# Substitutions in an antibody against acyl carrier protein

The target was a bacterial acyl carrier protein: MEVENKIFEIVASVCETEVNNIKGESTIGDFPQWDSMGHLAILSKVEEAFDINFDPEEMMDLEDVNDIEKAVKAKL

The starting binder was an antibody Fv: VH: DVHLQESGPGLVKPSQSLSLTCYVTGYSIANFRRLTWIRQFPGNKLEWMGYIYYNGHTFYNPSLKNRISITRDTSKNQFFLKLNSVTAEDTASYYCAARLSSSGGARLYWGQGTTLTVSS VL: QIVLTQSPAIMSASPGEKVTLTCSASSTLLYNFLYWYQQKPGSSPKLWIYSTSKLQSGVPARFSGSGSGTSYSLTISSLEAEDGASYFCHQFDFIYRTFGGGTKLEIK

Backbone model:
């Protein structure tokens, strides 16, 4: 199961947009729905999808999709 | 080590635009996640103005929308602030700042600041 | 957008006194992401305390931070002359940054 594709799906779902609009460099604030609450929703759905947990301080360094992917891969 | 230094005209007349340059040494600005402008008013209040993210997208304080533009030139290792239609209320010390991706959250590297006065 | 309120704007204290500075947020802050900056005249602000209670490298142990939700504080257990400065609370919500109005701490 490809980690990148699942993260793209989660981001696209929360942002109410198509998966092909999401890039590795897409970040919090790039979509209206990707505000602070949307970001927490994305991270929570990622935690659920991969059965992992992010520490709060770690979350401050998870800005774009590339960051999230790297953090997921480091925990699997 | 990273060093940021602001440069600008010092004095701008009302209704004109203020333009500032941040000169960066010690690191390529391509390596910073956020290239940021912050100002401090004469009463000591600090205001975050906005930043340009490394992917080229900009994020501005809503109080400044339609007046602010932040841009960069990675080949010169510089980034810029433009603020249009200034009034005396824009008189402040202006700081450029940059965030490295590092554990521990919202740490910023700050420039020395430059004072800009809006007066006729 | 979150508003941070610091009062009083100016506070005076003598060396050796315990000093507590307060910061109130207009709504609950995420994960205790409240920061404190120290600023001396002629210098840019310096990160002093991060994540509510963690001291930045080089900050003396007499400083501490605490709080949760909407109420936060910075405490100096025994004031020293070098601690005279303006102190700003600061929050970052992944997109926007806001600062409190600051408290200027004057040494008697």
């Amino acid at each position: 199961m490809e980690v990148e594709n699942k993260i793209f799906e989660i981001v696209a779902s929360v942002c109410e947009t198509e998966v092909n609009n999401i890039k590795g460099e897409s970040t919090i604030g790039d979509f209206p729905q990707w505000d602070s609450m949307g970001h927490l929703a994305i991270l929570s759905k990622v935690e659920e999808a991969f059965d992992i947990n992010f520490d709060p301080e770690e979350m401050m360094d998870l800005e774009d999709v590339n960051d999230i992917e790297k953090a997921v891969k480091a925990k699997l | 080590d990273v060093h940021l230094q602001e440069s600008g005209p010092g004095l701008v007349k009302p209704s004109q635009s203020l333009s500032l340059t941040c000169y960066v040494t010690g690191y390529s600005i391509a390596n910073f996640r956020r290239l940021t402008w912050i100002r401090q008013f004469p009463g000591n209040k600090l205001e975050w103005m906005g930043y340009i993210y490394y992917n080229g997208h900009t994020f501005y304080n809503p109080s400044l929308k339609n007046r602010i533009s932040i841009t960069r030139d990675t080949s010169k290792n510089q980034f810029f602030l433009k603020l249009n239609s200034v009034t005396a209320e824009d008189t402040a010390s202006y700081y450029c700042a940059a965030r490295l991706s590092s554990s521990g959250g919202a740490r910023l590297y700050w420039g020395q600041g430059t004072t800009l006065t809006v007066s006729s | 957008q979150i508003v941070l309120t610091q009062s009083p704007a100016i506070m005076s204290a003598s060396p050796g006194e315990k000093v507590t500075l307060t910061c109130s947020a207009s709504s609950t802050l995420l994960y205790n992401f409240l920061y404190w900056y120290q600023q001396k005249p002629g210098s840019s602000p310096k990160l002093w305390i991060y994540s509510t209670s963690k001291l930045q490298s080089g900050v003396p142990a007499r400083f501490s931070g605490s709080g949760s939700g909407t109420s936060y504080s910075l405490t100096i257990s025994s004031l020293e002359a070098e601690d005279g400065a303006s102190y700003f609370c600061h929050q970052f919500d992944f997109i926007y940054r806001t600062f409190g109005g600051g408290t200027k701490l004057e040494i008697k």

The target site combined a hydrophobic patch (I28, L40, L43, P56, M59, M60) with acidic residues (D30, E57, D61, E63, D64, D67). Initially, the light chain covered much of the patch, while the heavy chain faced most of the acids.

All structures and binding outcomes here were predicted, and none was measured. Numbering runs sequentially along each chain. Each mutant was compared with the parent sequence, the best design up to that point.

## Heavy-chain Y53S + N55K

Heavy-chain Y53 lay against target T27 and hydrogen-bonded to E63, while heavy-chain N55 bonded to target D30 and the E25 backbone. Predicted binding was improved, and this mutant became the parent sequence. The pose shifted: the serine only grazed E63, and the lysine formed a salt bridge with target D64. Positive charge probably suited this acidic surface, although the shift makes credit hard to assign.

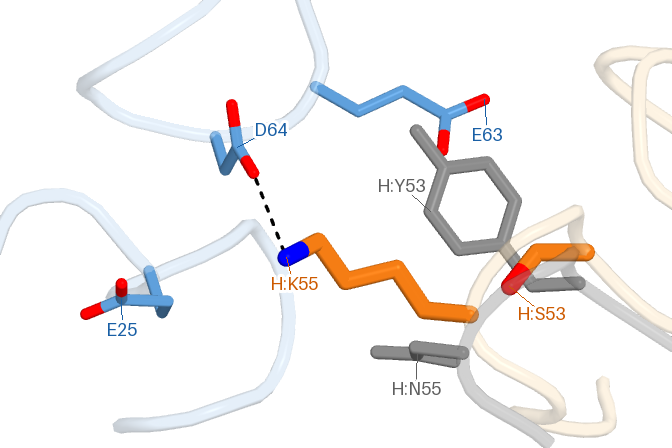
Heavy-chain Y53S + N55K near target E25, E63 and D64, with old side chains gray, new ones orange and target residues blue. In every panel, a dashed line is a polar contact in that particular model; the text counts only contacts that most of the models share.

## Light-chain S51W + F94Y

Light-chain S51 hydrogen-bonded to target E57, and light-chain F94 rested against target H39, L40, L43 and M59. Computed binding went down sharply. The tryptophan lost the E57 bond and the tyrosine lost L43, perhaps because a hydroxyl fitted poorly among hydrophobic side chains.

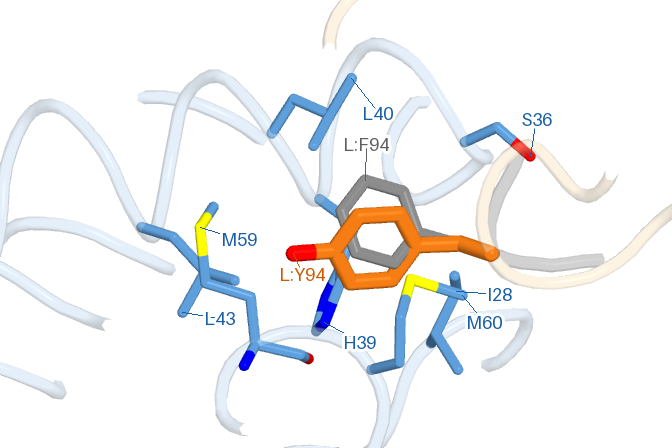
Light-chain F94Y among target H39, L40, L43 and M59.

## Heavy-chain S101G + G105A, light-chain S51N + D93E

Heavy-chain S101 and G105 brushed target D61 and E57, respectively. Light-chain S51 bonded to E57, and light-chain D93 to target S36. The mutant came out far behind in the prediction. The heavy-chain contacts stayed marginal, while both longer light-chain residues lost their hydrogen bonds, suggesting that reach mattered there.

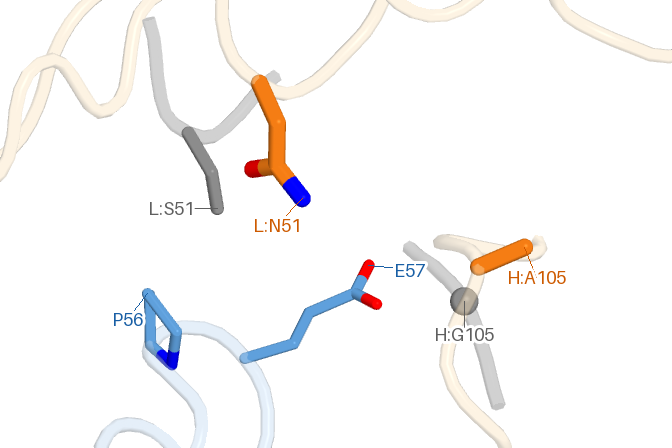
Light-chain S51N and heavy-chain G105A near target P56 and E57.

## Heavy-chain S102L, light-chain Y50V

Heavy-chain S102 skimmed target D61, and light-chain Y50, a framework residue, leaned on target E57. Predicted binding was essentially unchanged, so the parent sequence stayed. The leucine reached target E57 and M60 and made a backbone bond to D61, but the valine lost contact. Gains and losses may have cancelled.

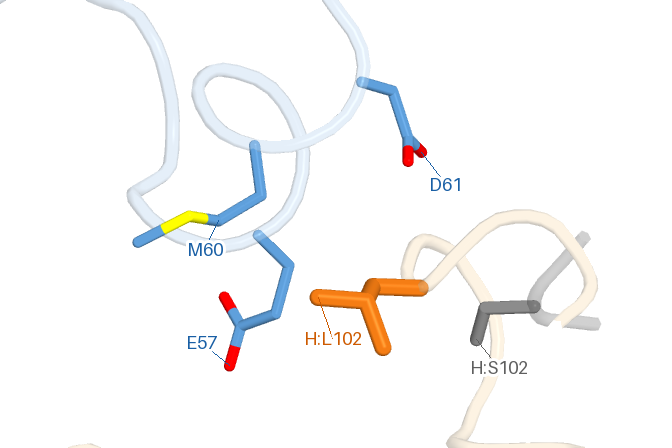
Heavy-chain S102L beside target E57, M60 and D61.

## Heavy-chain R99K + S102E, light-chain Y50R + I95M

Heavy-chain R99 formed salt bridges with target E57 and D61, which heavy-chain S102 grazed. Light-chain Y50 touched E57, and light-chain I95 met target I28 and D35. Predicted affinity held about level. The lysine disengaged, but the new arginine paired with E57 and the glutamate's backbone bonded to D61, possibly compensating. The methionine kept the isoleucine's contacts.

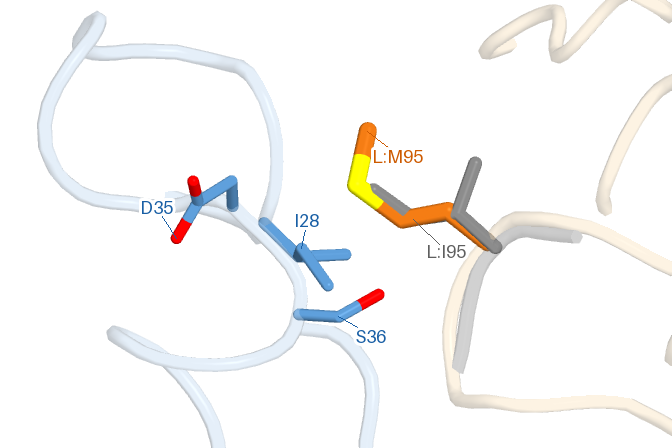
Light-chain I95M near target I28, D35 and S36.

## Heavy-chain S101L + A106L, light-chain F33W + F92Q

Heavy-chain S101 and A106 hardly reached target D61 and E57. Light-chain F33 covered target P56, M59 and M60, and light-chain F92 also met M60. Predicted affinity increased, making this the new parent sequence.

Both leucines settled against E57, with heavy-chain L101 also reaching target E58. The tryptophan kept the ring's contacts and added a hydrogen bond to the P56 backbone, which phenylalanine cannot donate. The glutamine retained M60, and light-chain F94 spread onto target I28, S36 and M60. Fuller packing plausibly helped, though no substitution was tested alone.

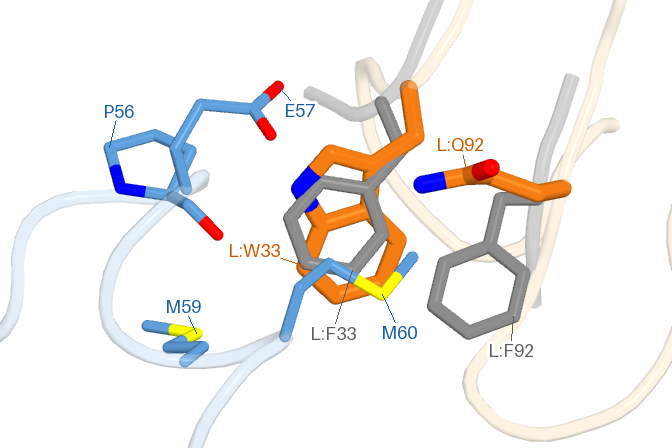
Light-chain F33W + F92Q beside target P56, M59 and M60.

## Light-chain L30H + F94W

Light-chain L30 touched target S36, M37 and L40, while light-chain F94 sat amid the hydrophobic patch. Predicted binding was weaker. The histidine kept only L40. The tryptophan gained backbone hydrogen bonds to target M59, M60 and L62 but left S36. Lost contact around S36 may have outweighed those bonds.

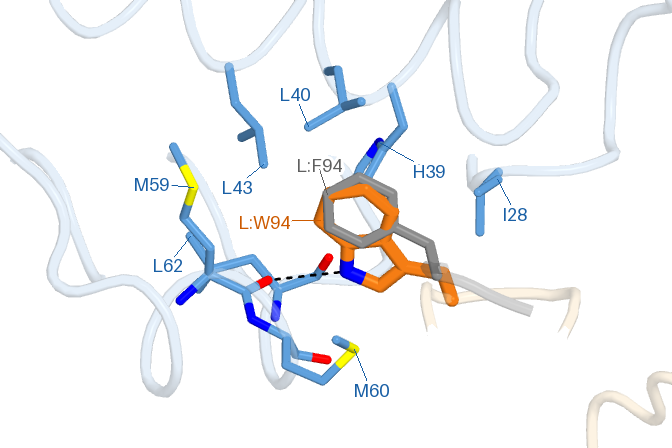
Light-chain F94W near target M59, M60 and L62.

## Heavy-chain H57K, light-chain Y31G

Heavy-chain H57 hydrogen-bonded to target E63, and light-chain Y31 lay over target L40 and P56. This mutant came out ahead in the prediction and became the parent sequence. The lysine stretched along target T27 and G29 to form a salt bridge with D30, and heavy-chain R34 regained its bridge to E63. The glycine made no lasting contact, so better charge pairing seemed the likelier explanation.

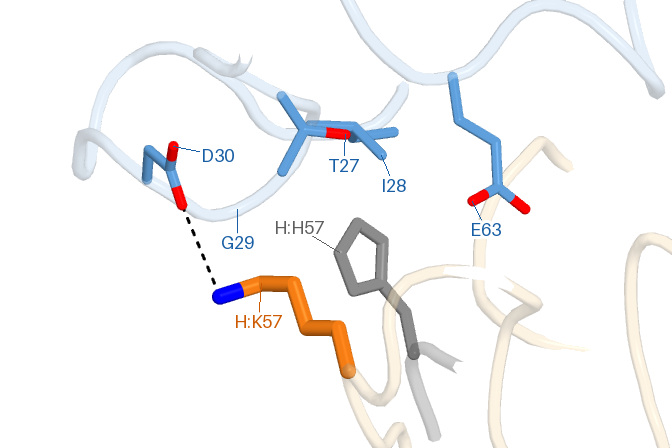
Heavy-chain H57K near target T27, G29, D30 and E63.

## Heavy-chain Y54E, light-chain Y96I

Heavy-chain Y54 rested on target E63 and hydrogen-bonded to D67, whereas light-chain Y96 had no persistent target contact. Computed binding went down. The glutamate placed negative charge near D67, and heavy-chain R34 lost its E63 bridge. Repulsion was possible, but so was an indirect effect of the isoleucine, which stayed off the target.

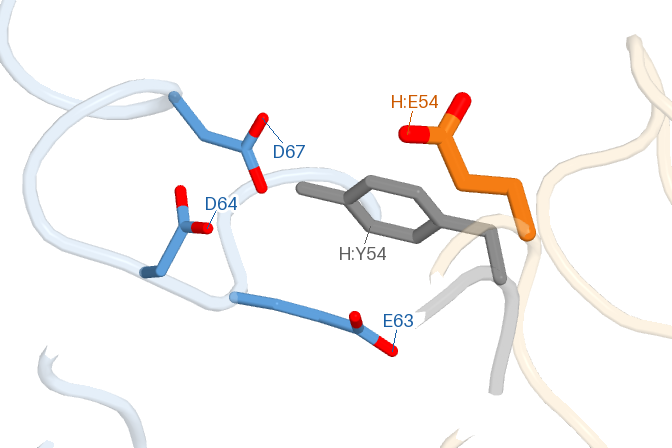
Heavy-chain Y54E near target E63, D64 and D67.

## Heavy-chain R99N, light-chain L30H

Heavy-chain R99 paired with target E57 and D61, and light-chain L30 contacted target S36, M37 and L40. Predicted affinity decreased greatly. The asparagine disengaged, the histidine moved to target P56, and neighbouring contacts with E57 disappeared. Unlike in the R99K mutant, no new arginine was present to compensate, which may have compounded the loss of the leucine.

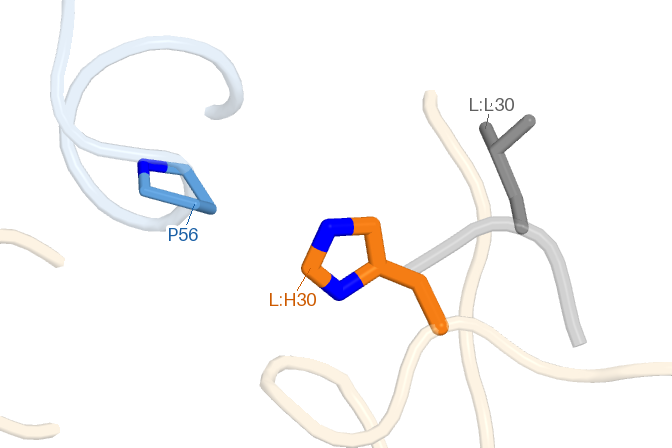
Light-chain L30H beside target P56.

## Heavy-chain S103G + G105I

Neither heavy-chain S103 nor G105 consistently touched the target. Computed binding barely moved, and the parent sequence was retained. Both replacements also stayed clear, presumably leaving the interface undisturbed.

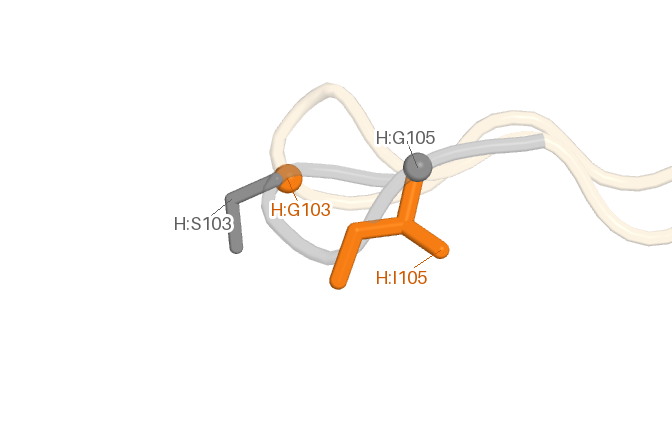
Heavy-chain S103G + G105I, with no target residue near enough to draw.

## Light-chain D93G + F94Y

Light-chain D93 hydrogen-bonded to target S36, next to where light-chain F94 engaged the hydrophobic patch. Predicted binding was much weaker. Glycine gave up the bond, and tyrosine lost target L40, L43 and M59. As in the earlier tyrosine mutant, the more polar ring may have seated poorly.

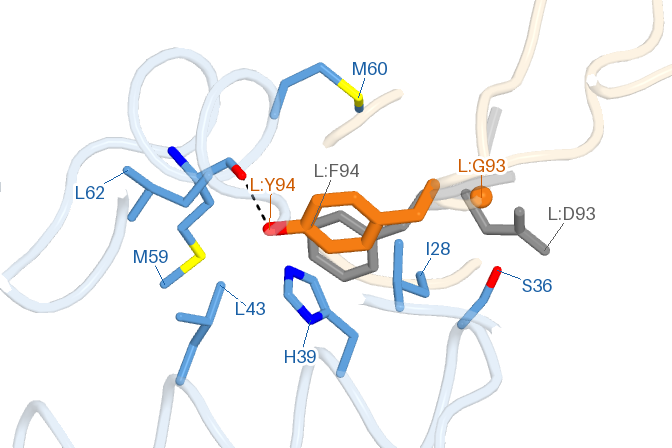
Light-chain D93G + F94Y near target S36, H39, L43 and M59.

## Heavy-chain R34K + L101I, light-chain D93E + I95F

Heavy-chain R34 bridged target D61 and E63, and heavy-chain L101 touched target E57 and E58. Light-chain D93 bonded to target S36, and light-chain I95 met I28. Predicted binding was severely reduced. The phenylalanine preserved its position's contacts, but the lysine lost the salt bridges, the isoleucine lost E58, and the glutamate lost the S36 bond. Even these conservative swaps apparently disturbed the fit.

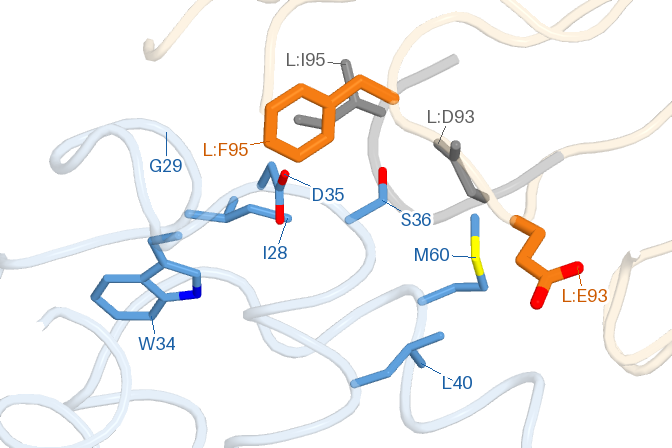
Light-chain D93E + I95F near target I28, D35 and S36.

## Heavy-chain Y54E + L100K

Heavy-chain Y54 engaged target E63 and D67, while heavy-chain L100 had no regular target contact. The mutant finished about even in the prediction and was not kept. The glutamate again sat near D67, so that repulsion was not necessarily costly. The lysine stayed off the target, though it may have offset the added negative charge.

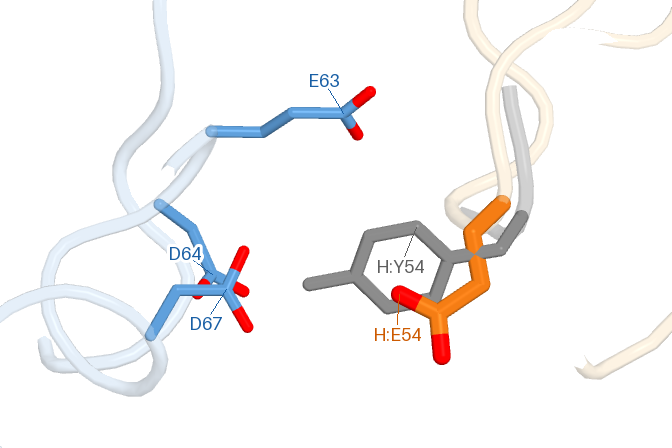
Heavy-chain Y54E beside target E63, D64 and D67.

## Light-chain L30R + F94L

Light-chain L30 and F94 both touched target S36 and L40, with the ring extending across the hydrophobic patch. Computed binding went down steeply. The arginine left S36, and the new leucine missed target I28, L43 and M59. It was probably too small to replace the ring.

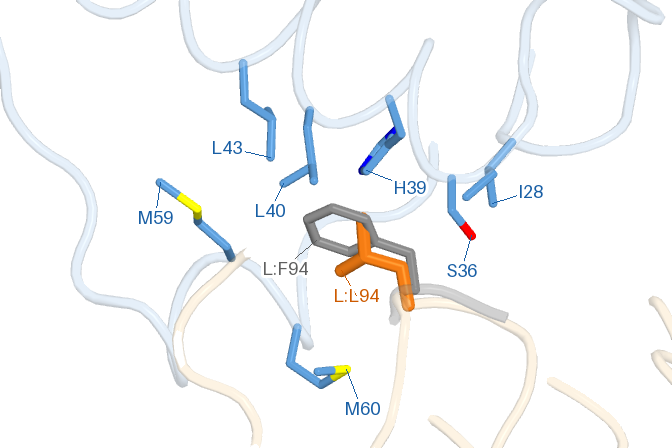
Light-chain F94L among target I28, L40, L43 and M59.

## Heavy-chain Y54Q, light-chain R97G

Heavy-chain Y54 contacted target E63 and D67, and light-chain R97 made no stable contact. Predicted binding stayed about the same, leaving the parent sequence in place. The glycine remained off the target and the glutamine merely brushed E63, but heavy-chain S53 bonded to E63 and heavy-chain K55 paired with D67. Neighbours seemed able to cover for the tyrosine.

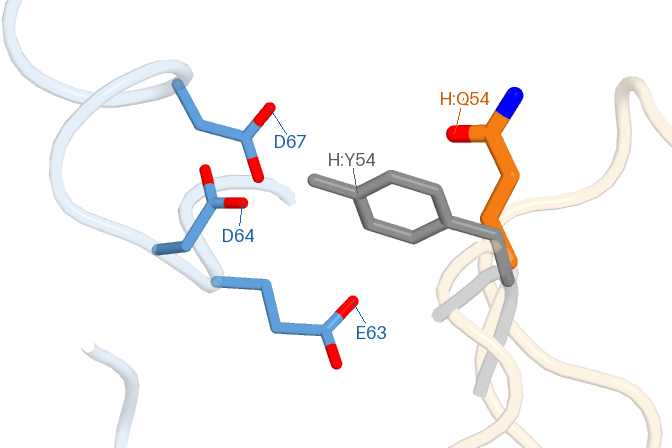
Heavy-chain Y54Q near target E63, D64 and D67.

## Heavy-chain R33G, light-chain W33Y

Heavy-chain R33 lay against target D61 and formed a salt bridge with D67. Light-chain W33 covered target P56, M59 and M60. Predicted affinity decreased. The glycine lost contact, although heavy-chain K55 picked up D67. The tyrosine kept the P56 backbone bond but missed M59. Either loss could have been responsible.

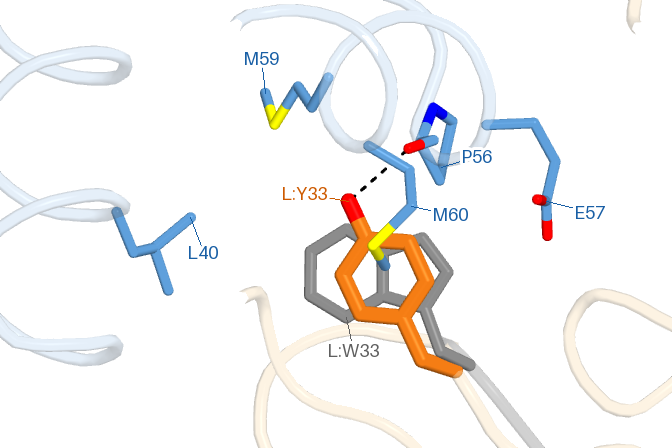
Light-chain W33Y near target P56, M59 and M60.

## Light-chain S51A + F94G

Light-chain S51 hydrogen-bonded to target E57, and light-chain F94 spanned the hydrophobic patch. The mutant fell well behind in the prediction. Alanine lacked the bonding hydroxyl, and glycine only skimmed target S36, probably leaving the patch underfilled.

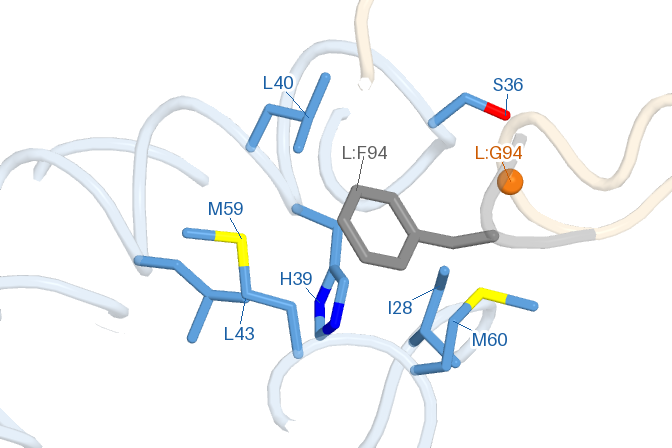
Light-chain F94G near target I28, H39, L43 and M59.

## The final design and the target's preferences

The best design carried heavy-chain Y53S + N55K + H57K + S101L + A106L and light-chain Y31G + F33W + F92Q. Its predicted binding was far stronger than at the start, with a confidently modelled interface.

Its sequence was: VH: DVHLQESGPGLVKPSQSLSLTCYVTGYSIANFRRLTWIRQFPGNKLEWMGYISYKGKTFYNPSLKNRISITRDTSKNQFFLKLNSVTAEDTASYYCAARLLSSGGLRLYWGQGTTLTVSS VL: QIVLTQSPAIMSASPGEKVTLTCSASSTLLGNWLYWYQQKPGSSPKLWIYSTSKLQSGVPARFSGSGSGTSYSLTISSLEAEDGASYFCHQQDFIYRTFGGGTKLEIK

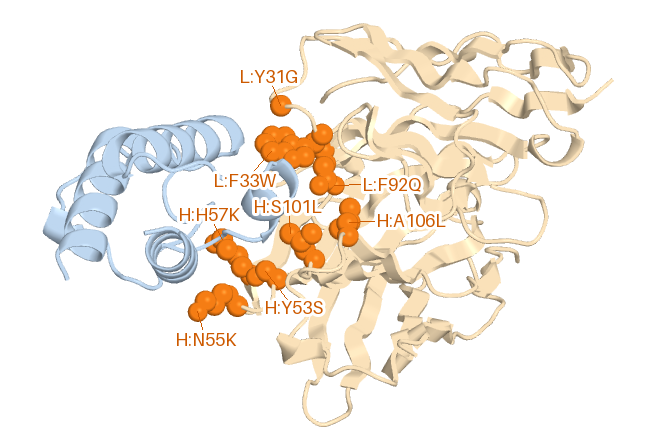
The final complex, with the target pale blue, the binder pale orange and side chains differing from the start as orange spheres.

At the hydrophobic patch, the predictions favored light-chain F94 in the middle, light-chain L30 by target M37 and L40, and light-chain W33 over target P56, M59 and M60. They also favored short hydrogen-bonding residues at the edges: light-chain S51 for target E57 and light-chain D93 for target S36. Every mutant that replaced one of these fell behind, though always with other substitutions present.

Along the acidic surface, the predictions favored long, positive side chains: heavy-chain K55 for target D64, K57 for D30, and R33, R34 and R99 for the E57, D61, E63 and D67 cluster. Heavy-chain L101 and L106 added packing against E57, while heavy-chain positions 54, 102, 103 and 105 appeared more tolerant. The changes to avoid, by these predictions, were resizing or adding polarity to light-chain F94, breaking the edge hydrogen bonds, and removing salt bridges without replacing them.